# Side-chain substitutions in a nanobody against a DUF4258 protein

The target, a bacterial DUF4258 domain-containing protein: MKVLQQMRQAIRQQKYRISSHANDEMADDFLEAADIENIIFTGKIMRKFTHDPRGARYEVLGDTMDSRRAYAVCRLLASGTFLIITAYVEEKR

The starting nanobody, numbered sequentially along its chain: DVQLQESGGGLVQAGGSLRLSCAASGSITSFQVTGWWRQAPGKEREFVARISKKGRIYLADSVKGRFTISIDSAENTLALQMNRLKPEDTAVYYCFAYNGTQYWGQGTQVTVSS

Predicted complex (target, then binder):
């Protein structure tokens, strides 16, 4: 199973966590957990870092529940849990 | 299964007001997010307004200052108060709810004449 499909399955099962740092950034951008979930369901992995000893990191770009483009950055922990380590709206000019 | 039913649409002159309501078969306060989307003829469905379980409100820029979203937990309804309506607000308005699954109403027509 591709890792993005694993993330989506974890979300359907509510088996993922949001870090305190991610929660702080989410508040600043008016993002809720539902937005993170939709980013993962609609998005694509834009970058991955598989050599990180804290666990592989995946940067997903997708859509919020209000059609903003946003990143959710997810880490696969050694336990098998997906942790949202940061999330933010894609910068626009 | 959750069902959403909109009401309150109709024909109104520019500058007028309408209030849309959305009744849910389950508890409206149980959803993480509820809101309104709209679709004008020939256009894609676009976001209008949302309110989270915690009461955080987000509005599309095109409706800020004119539209207000609220939940009436006693009536178990989601409401959209639309003031200073413009012809560009003409669309079918859909109630939306999310709890891990997306639920959509059938829509109610709002027509704003000049």
């Amino acid at each position: 199973m591709k890792v993005l499909q694993q993330m989506r399955q974890a979300i359907r099962q509510q088996k993922y966590r949001i870090s305190s740092h991610a929660n702080d950034e989410m508040a600043d951008d008016f993002l809720e957990a539902a937005d993170i979930e939709n980013i993962i369901f609609t998005g694509k992995i834009m970058r991955k870092f598989t050599h990180d000893p804290r666990g592989a990191r995946y940067e997903v770009l997708g859509d919020t529940m209000d059609s903003r483009r946003a990143y959710a950055v997810c880490r696969l922990l050694a336990s098998g849990t997906f942790l949202i380590i940061t999330a933010y709206v894609e910068e626009k000019r | 299964d959750v069902q959403l039913q909109e009401s309150g649409g109709g024909l109104v002159q520019a500058g007028g007001s309408l209030r849309l309501s959305c009744a849910a078969s389950g508890s409206i306060t149980s959803f993480q997010v509820t809101g309104w989307w709209r679709q004008a003829p020939g256009k894609e469905r676009e976001f209008v307004a949302r309110i989270s379980k915690k009461g955080r409100i987000y509005l599309a820029d095109s409706v800020k200052g004119r539209f207000t979203i609220s939940i009436d937990s006693a009536e178990n309804t989601l409401a959209l108060q639309m003031n200073r309506l413009k012809p560009e607000d003409t669309a079918v308005y859909y109630c939306f709810a999310y709890n891990g699954t997306q639920y959509w109403g059938q829509g109610t027509q709002v027509t704003v004449s000049s």

Nothing was tested in the laboratory, so all structures and effects on binding are a model's predictions.

## 1. R50K and Y98I

In the starting design, the first reference, CDR2's Arg50 formed salt bridges with target Asp35 and Asp66 and hydrogen-bonded to the Phe30 backbone. CDR3's Tyr98 lay against target Ala34, Glu37 and Met65, hydrogen-bonding to Glu37. The candidate scored far below the reference. It could not be placed reliably, perhaps because lysine offers fewer hydrogen bonds and isoleucine lacks a hydroxyl.

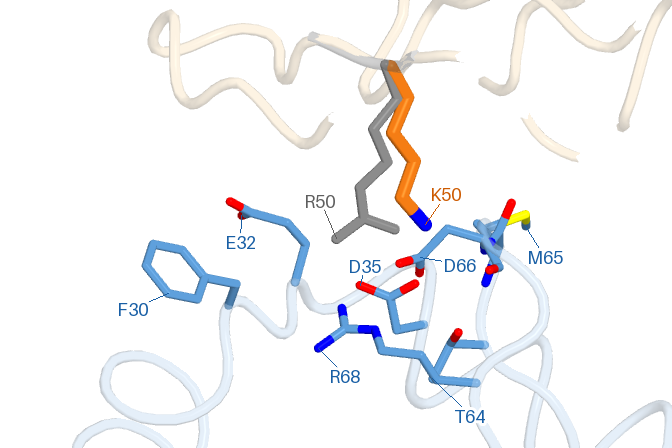
R50K overlaid on the reference pose near target Phe30, Asp35 and Asp66, with the old side chain gray, the new one orange and target residues blue. These views use one predicted model apiece and draw its polar contacts as dashes; the text follows the consensus of the predictions, so the two can differ.

## 2. S52H

Ser52 in CDR2 rested against target Glu32. With histidine there, the modelled interface deteriorated sharply. No dependable binding geometry emerged, and the contacts did not explain why.

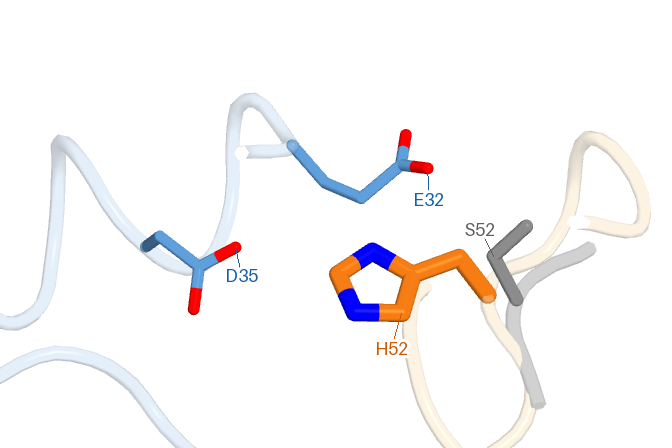
S52H overlaid on the reference pose, with target Glu32 and Asp35.

## 3. R50H and Y98T

These substitutions replaced the arginine bridging target Asp35 and Asp66 and the tyrosine bonded to target Glu37. The result scored far below the reference. Its placement was uncertain; both new residues were shorter, and histidine is usually uncharged, so either could have broken polar contacts.

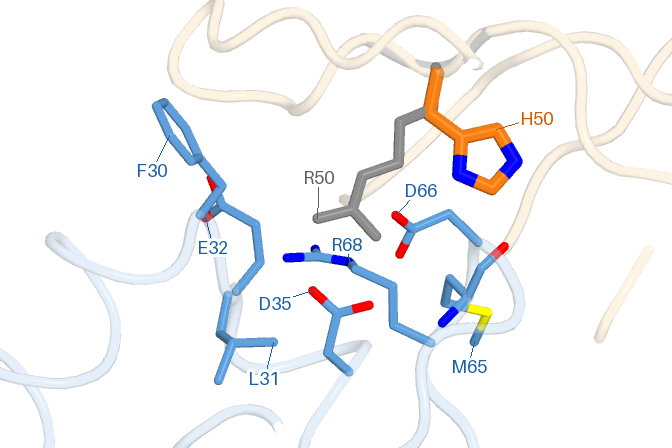
R50H overlaid on the reference pose, near target Phe30, Asp35 and Asp66.

## 4. S52K and Y98P

Binder Ser52 adjoined target Glu32, while Tyr98 covered target Ala34 and Met65. The modelled interface deteriorated greatly, and no trustworthy complex was found. Lysine might have suited the glutamate, but proline removed an aromatic ring and constrained the backbone. Their effects could not be separated.

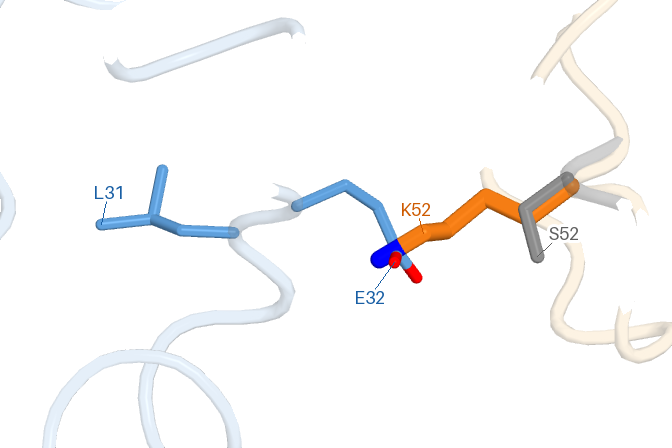
S52K overlaid on the reference pose, beside target Leu31 and Glu32.

## 5. F96W and Y98S

Phe96 and Tyr98, both in CDR3, leaned on target Met65. This pair scored well below the reference, with no settled orientation. A larger ring at one position apparently could not replace a ring lost at the other.

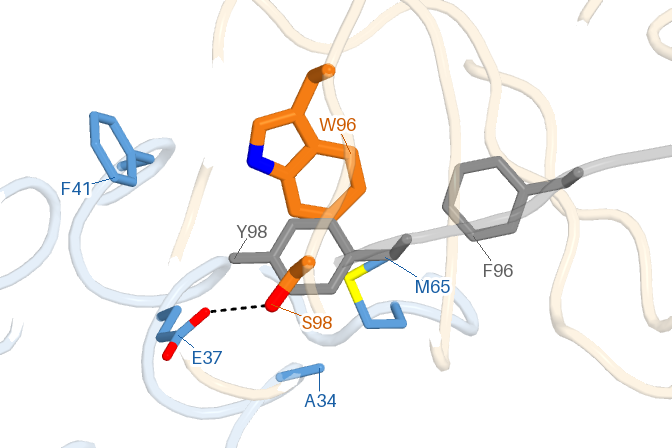
F96W and Y98S with target Ala34, Glu37, Phe41 and Met65.

## 6. Q32N

Gln32 in CDR1 only grazed target Ala33, Ala34 and Glu37. The asparagine candidate scored below the reference. Its docking was uncertain, possibly because the shorter side chain held its amide too far from the target helix.

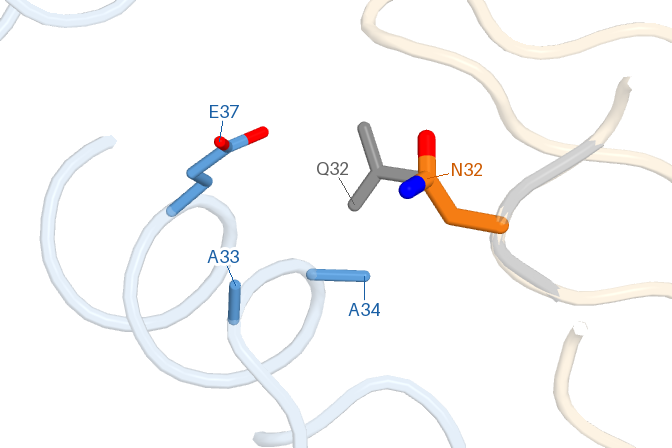
Q32N overlaid on the reference pose, facing target Ala33, Ala34 and Glu37.

## 7. R50E and Y98T

Binder Arg50 paired with target Asp35 and Asp66, and Tyr98 with target Glu37. The modelled interface deteriorated severely, leaving no credible arrangement. Glutamate would probably be repelled by the aspartates, although losing the tyrosine may also have contributed.

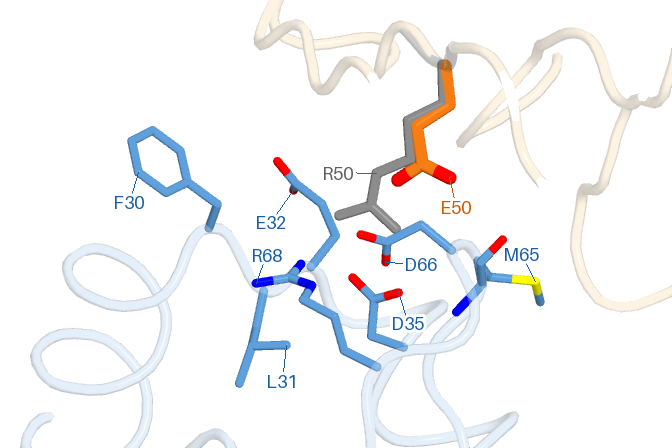
R50E overlaid on the reference pose, near target Asp35, Asp66 and Arg68.

## 8. R50S

Here only the binder's arginine between target Phe30, Asp35 and Asp66 changed. Serine scored far below the reference. The complex was poorly defined, as might be expected when a short, neutral residue replaces a long, charged one.

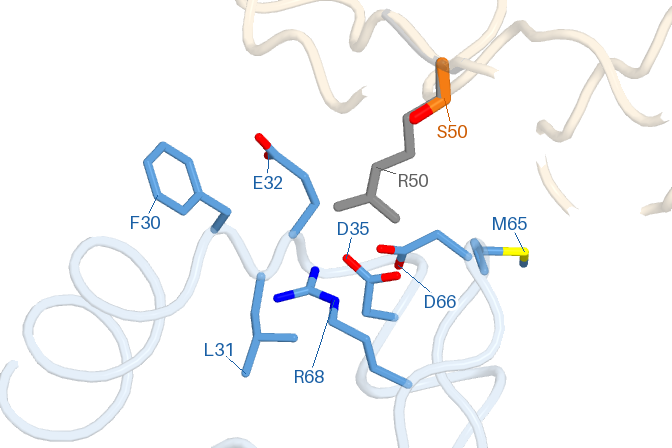
R50S overlaid on the reference pose, near target Phe30, Asp35 and Asp66.

## 9. V33L and Y58R

Val33 in CDR1 just brushed target Ala34, and Tyr58 in CDR2 lay against target Phe30, Asp66 and Arg68. The modelled interface improved greatly, and this candidate became the reference.

Leu33 nestled against target Ala34 and Met65, and binder Gln102 now also reached Met65. Arg58 gave up the Phe30 contact but formed a salt bridge with target Asp66, despite the like charge of Arg68 nearby. Fuller hydrophobic packing and the added ion pair were both plausible causes, but neither was isolated.

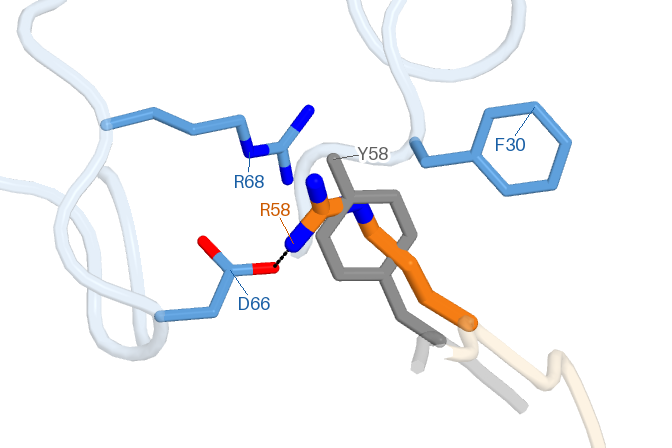
Y58R with target Phe30, Asp66 and Arg68.

## 10. L33W and R58K

Binder Leu33 contacted target Ala34 and Met65, while Arg58 paired with target Asp66. The candidate scored far below the new reference. It bound in a different orientation, with Trp33 against target Phe30 and Glu32 and Lys58 against Phe30. Tryptophan may have been too bulky for the original site, or lysine a poorer partner for Asp66.

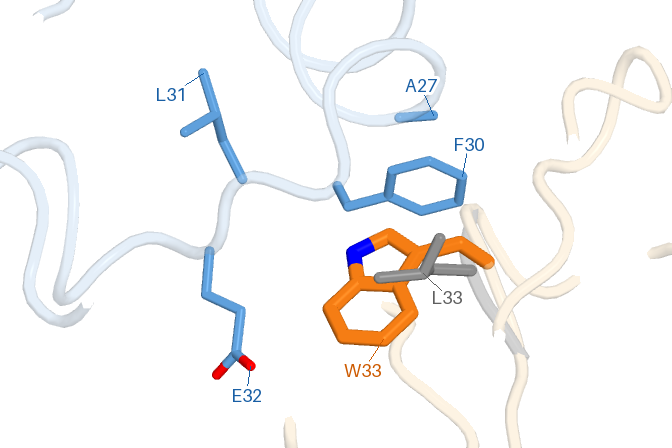
L33W with the old binder overlaid on the new pose, near target Ala27, Phe30, Leu31 and Glu32.

## 11. Q102F

Gln102 in CDR3 touched target Met65. With phenylalanine, the modelled interface deteriorated markedly, and no reliable placement remained. Aromatic rings often suit methionine, so the contacts offered no clear explanation.

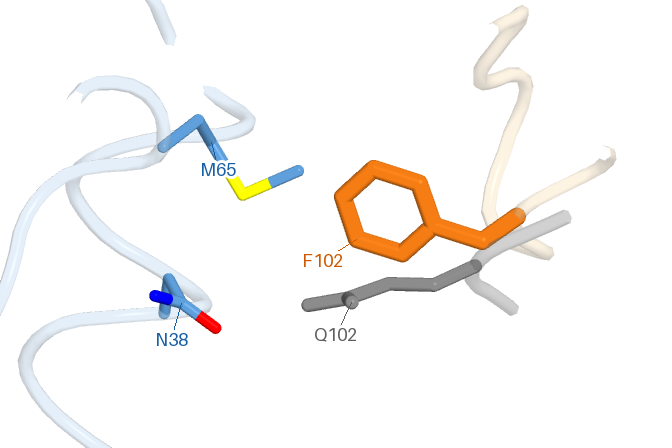
Q102F with target Asn38 and Met65.

## 12. R50K

Binder Arg50 still linked target Asp35, Asp66 and the Phe30 backbone. Lysine, now tried alone, scored far below the reference.

The nanobody shifted. Lys50 kept the Phe30 and Asp35 bonds but traded target Asp66 for Glu32. Binder Leu33 left Ala34 and Met65 for Phe30, Ser52 lost target Glu32, and Gln32 reached target Asp24 and Ala27. Positive charge alone seemed insufficient: arginine's broad guanidinium group probably held both aspartates at once.

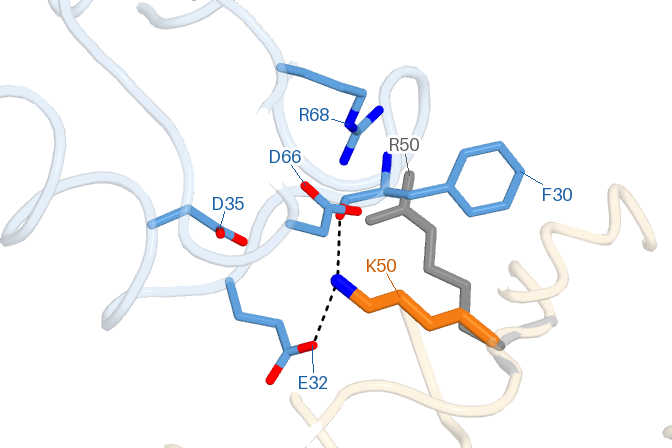
R50K with the old binder overlaid on the new pose, near target Phe30, Glu32, Asp35 and Asp66.

## 13. Y98D

Binder Tyr98 covered target Ala34 and Met65 and hydrogen-bonded to Glu37. Aspartate scored well below the reference, without a convincing docked structure. Removing the ring and setting a negative charge near Glu37 were both likely costs.

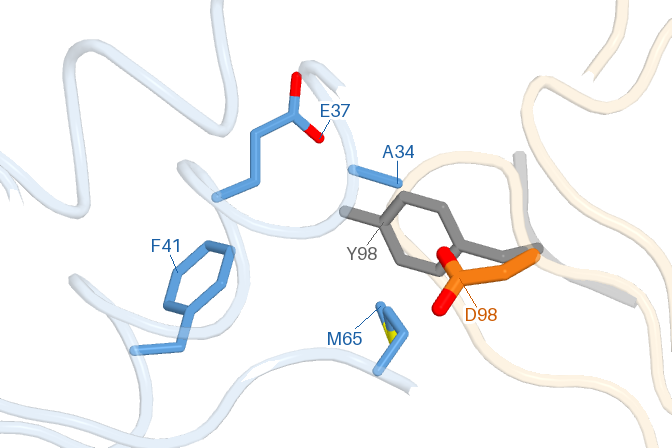
Y98D overlaid on the reference pose, with target Ala34, Glu37, Phe41 and Met65.

## 14. Q32E and S52H

Binder Gln32 skimmed target Ala33, Ala34 and Glu37, and Ser52 met target Glu32. Together the substitutions improved the modelled interface, and both entered the reference.

The binder's new Glu32 sat against target Ala33 and Ala34 and hydrogen-bonded to their backbone, despite nearby Glu37. Carboxylates suit the exposed backbone amides at the start of a helix, which may explain the gain. His52 kept the contact with target Glu32. Since S52H alone had scored far below the starting design, its effect apparently depended on the surrounding sequence.

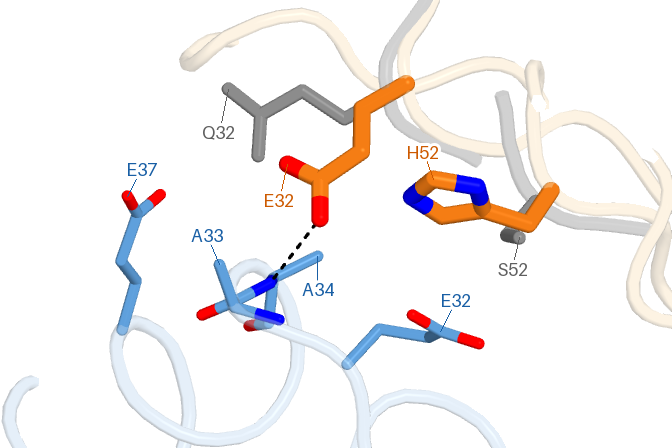
Q32E and S52H with target Glu32, Ala33, Ala34 and Glu37.

## 15. L33V and F96L

Binder Leu33 touched target Ala34 and Met65, and Phe96 also touched Met65. The modelled interface deteriorated substantially. Leu96 still reached Met65, but Val33 lost it and scarcely met Ala34. Binder Trp37 left target Asp66, and the two chains' Glu32 residues drew close. Thinner hydrophobic packing was a likely cause, though either substitution could have been responsible.

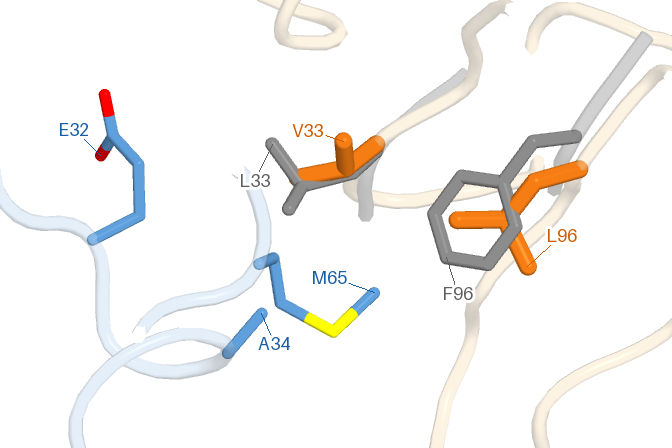
L33V and F96L with target Glu32, Ala34 and Met65.

## 16. R50Y

Binder Arg50 retained its bonds to target Phe30, Asp35 and Asp66. Tyrosine in its place scored far below the reference. The model could not position this candidate with confidence, presumably because a neutral ring could not supply the salt bridges.

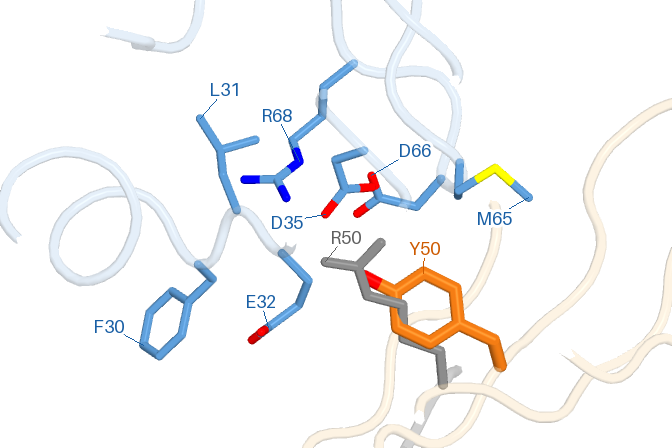
R50Y near target Phe30, Asp35 and Asp66.

## 17. I57T

Ile57 in CDR2 had no lasting contact with the target. The threonine candidate scored above the reference and replaced it. Thr57 made no persistent contact either. Binder Trp37 left target Asp66 and the two Glu32 residues approached each other, as in candidate 15, so the contacts did not explain the gain.

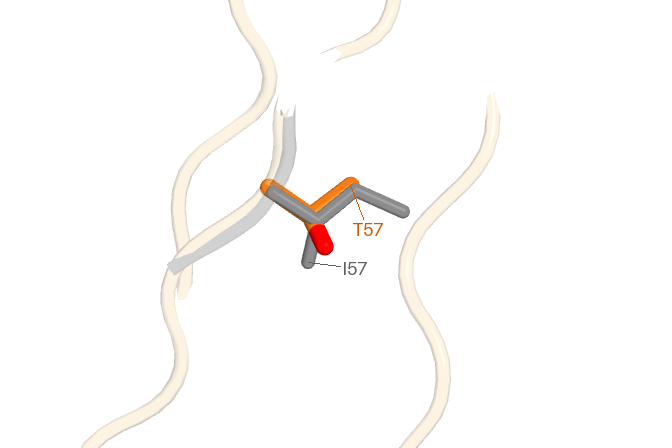
I57T, with no target residue close enough to be drawn.

## The best design and what the target favored

Candidate 17 was the best overall, carrying Q32E, V33L, S52H, I57T and Y58R. It scored far above the starting design, and its interface was predicted with confidence.

Its sequence: DVQLQESGGGLVQAGGSLRLSCAASGSITSFELTGWWRQAPGKEREFVARIHKKGRTRLADSVKGRFTISIDSAENTLALQMNRLKPEDTAVYYCFAYNGTQYWGQGTQVTVSS

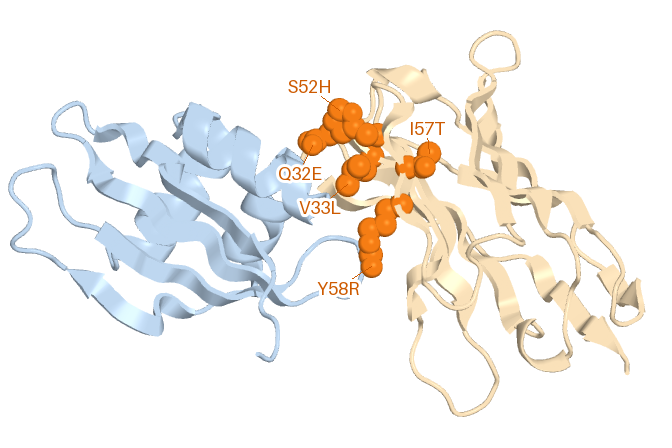
The final complex, with the target pale blue, the binder pale orange and side chains that differ from the start as orange spheres.

The predictions favored arginines facing the target's acidic residues. Binder Arg50 bridged Asp35 and Asp66, and every replacement tried, even lysine, scored far lower. Arg58 added a salt bridge and a backbone hydrogen bond to Asp66. Binder Phe47 against Asp66 and Arg56 paired with target Glu32 also belonged to the interface, but were never varied.

Around target Ala34 and Met65, the predictions favored fitted packing from binder Leu33 and Tyr98, with Gln102 alongside and the tyrosine bonded to target Glu37. They also favored glutamate at binder position 32, against the helix backbone, in combination with His52, and threonine at 57 for reasons that remained unclear.

They argued against replacing binder Arg50 or Tyr98, shortening position 32 to asparagine, or putting phenylalanine at 102. Valine or tryptophan at 33 also looked unfavorable, though each was compared with leucine only alongside another substitution.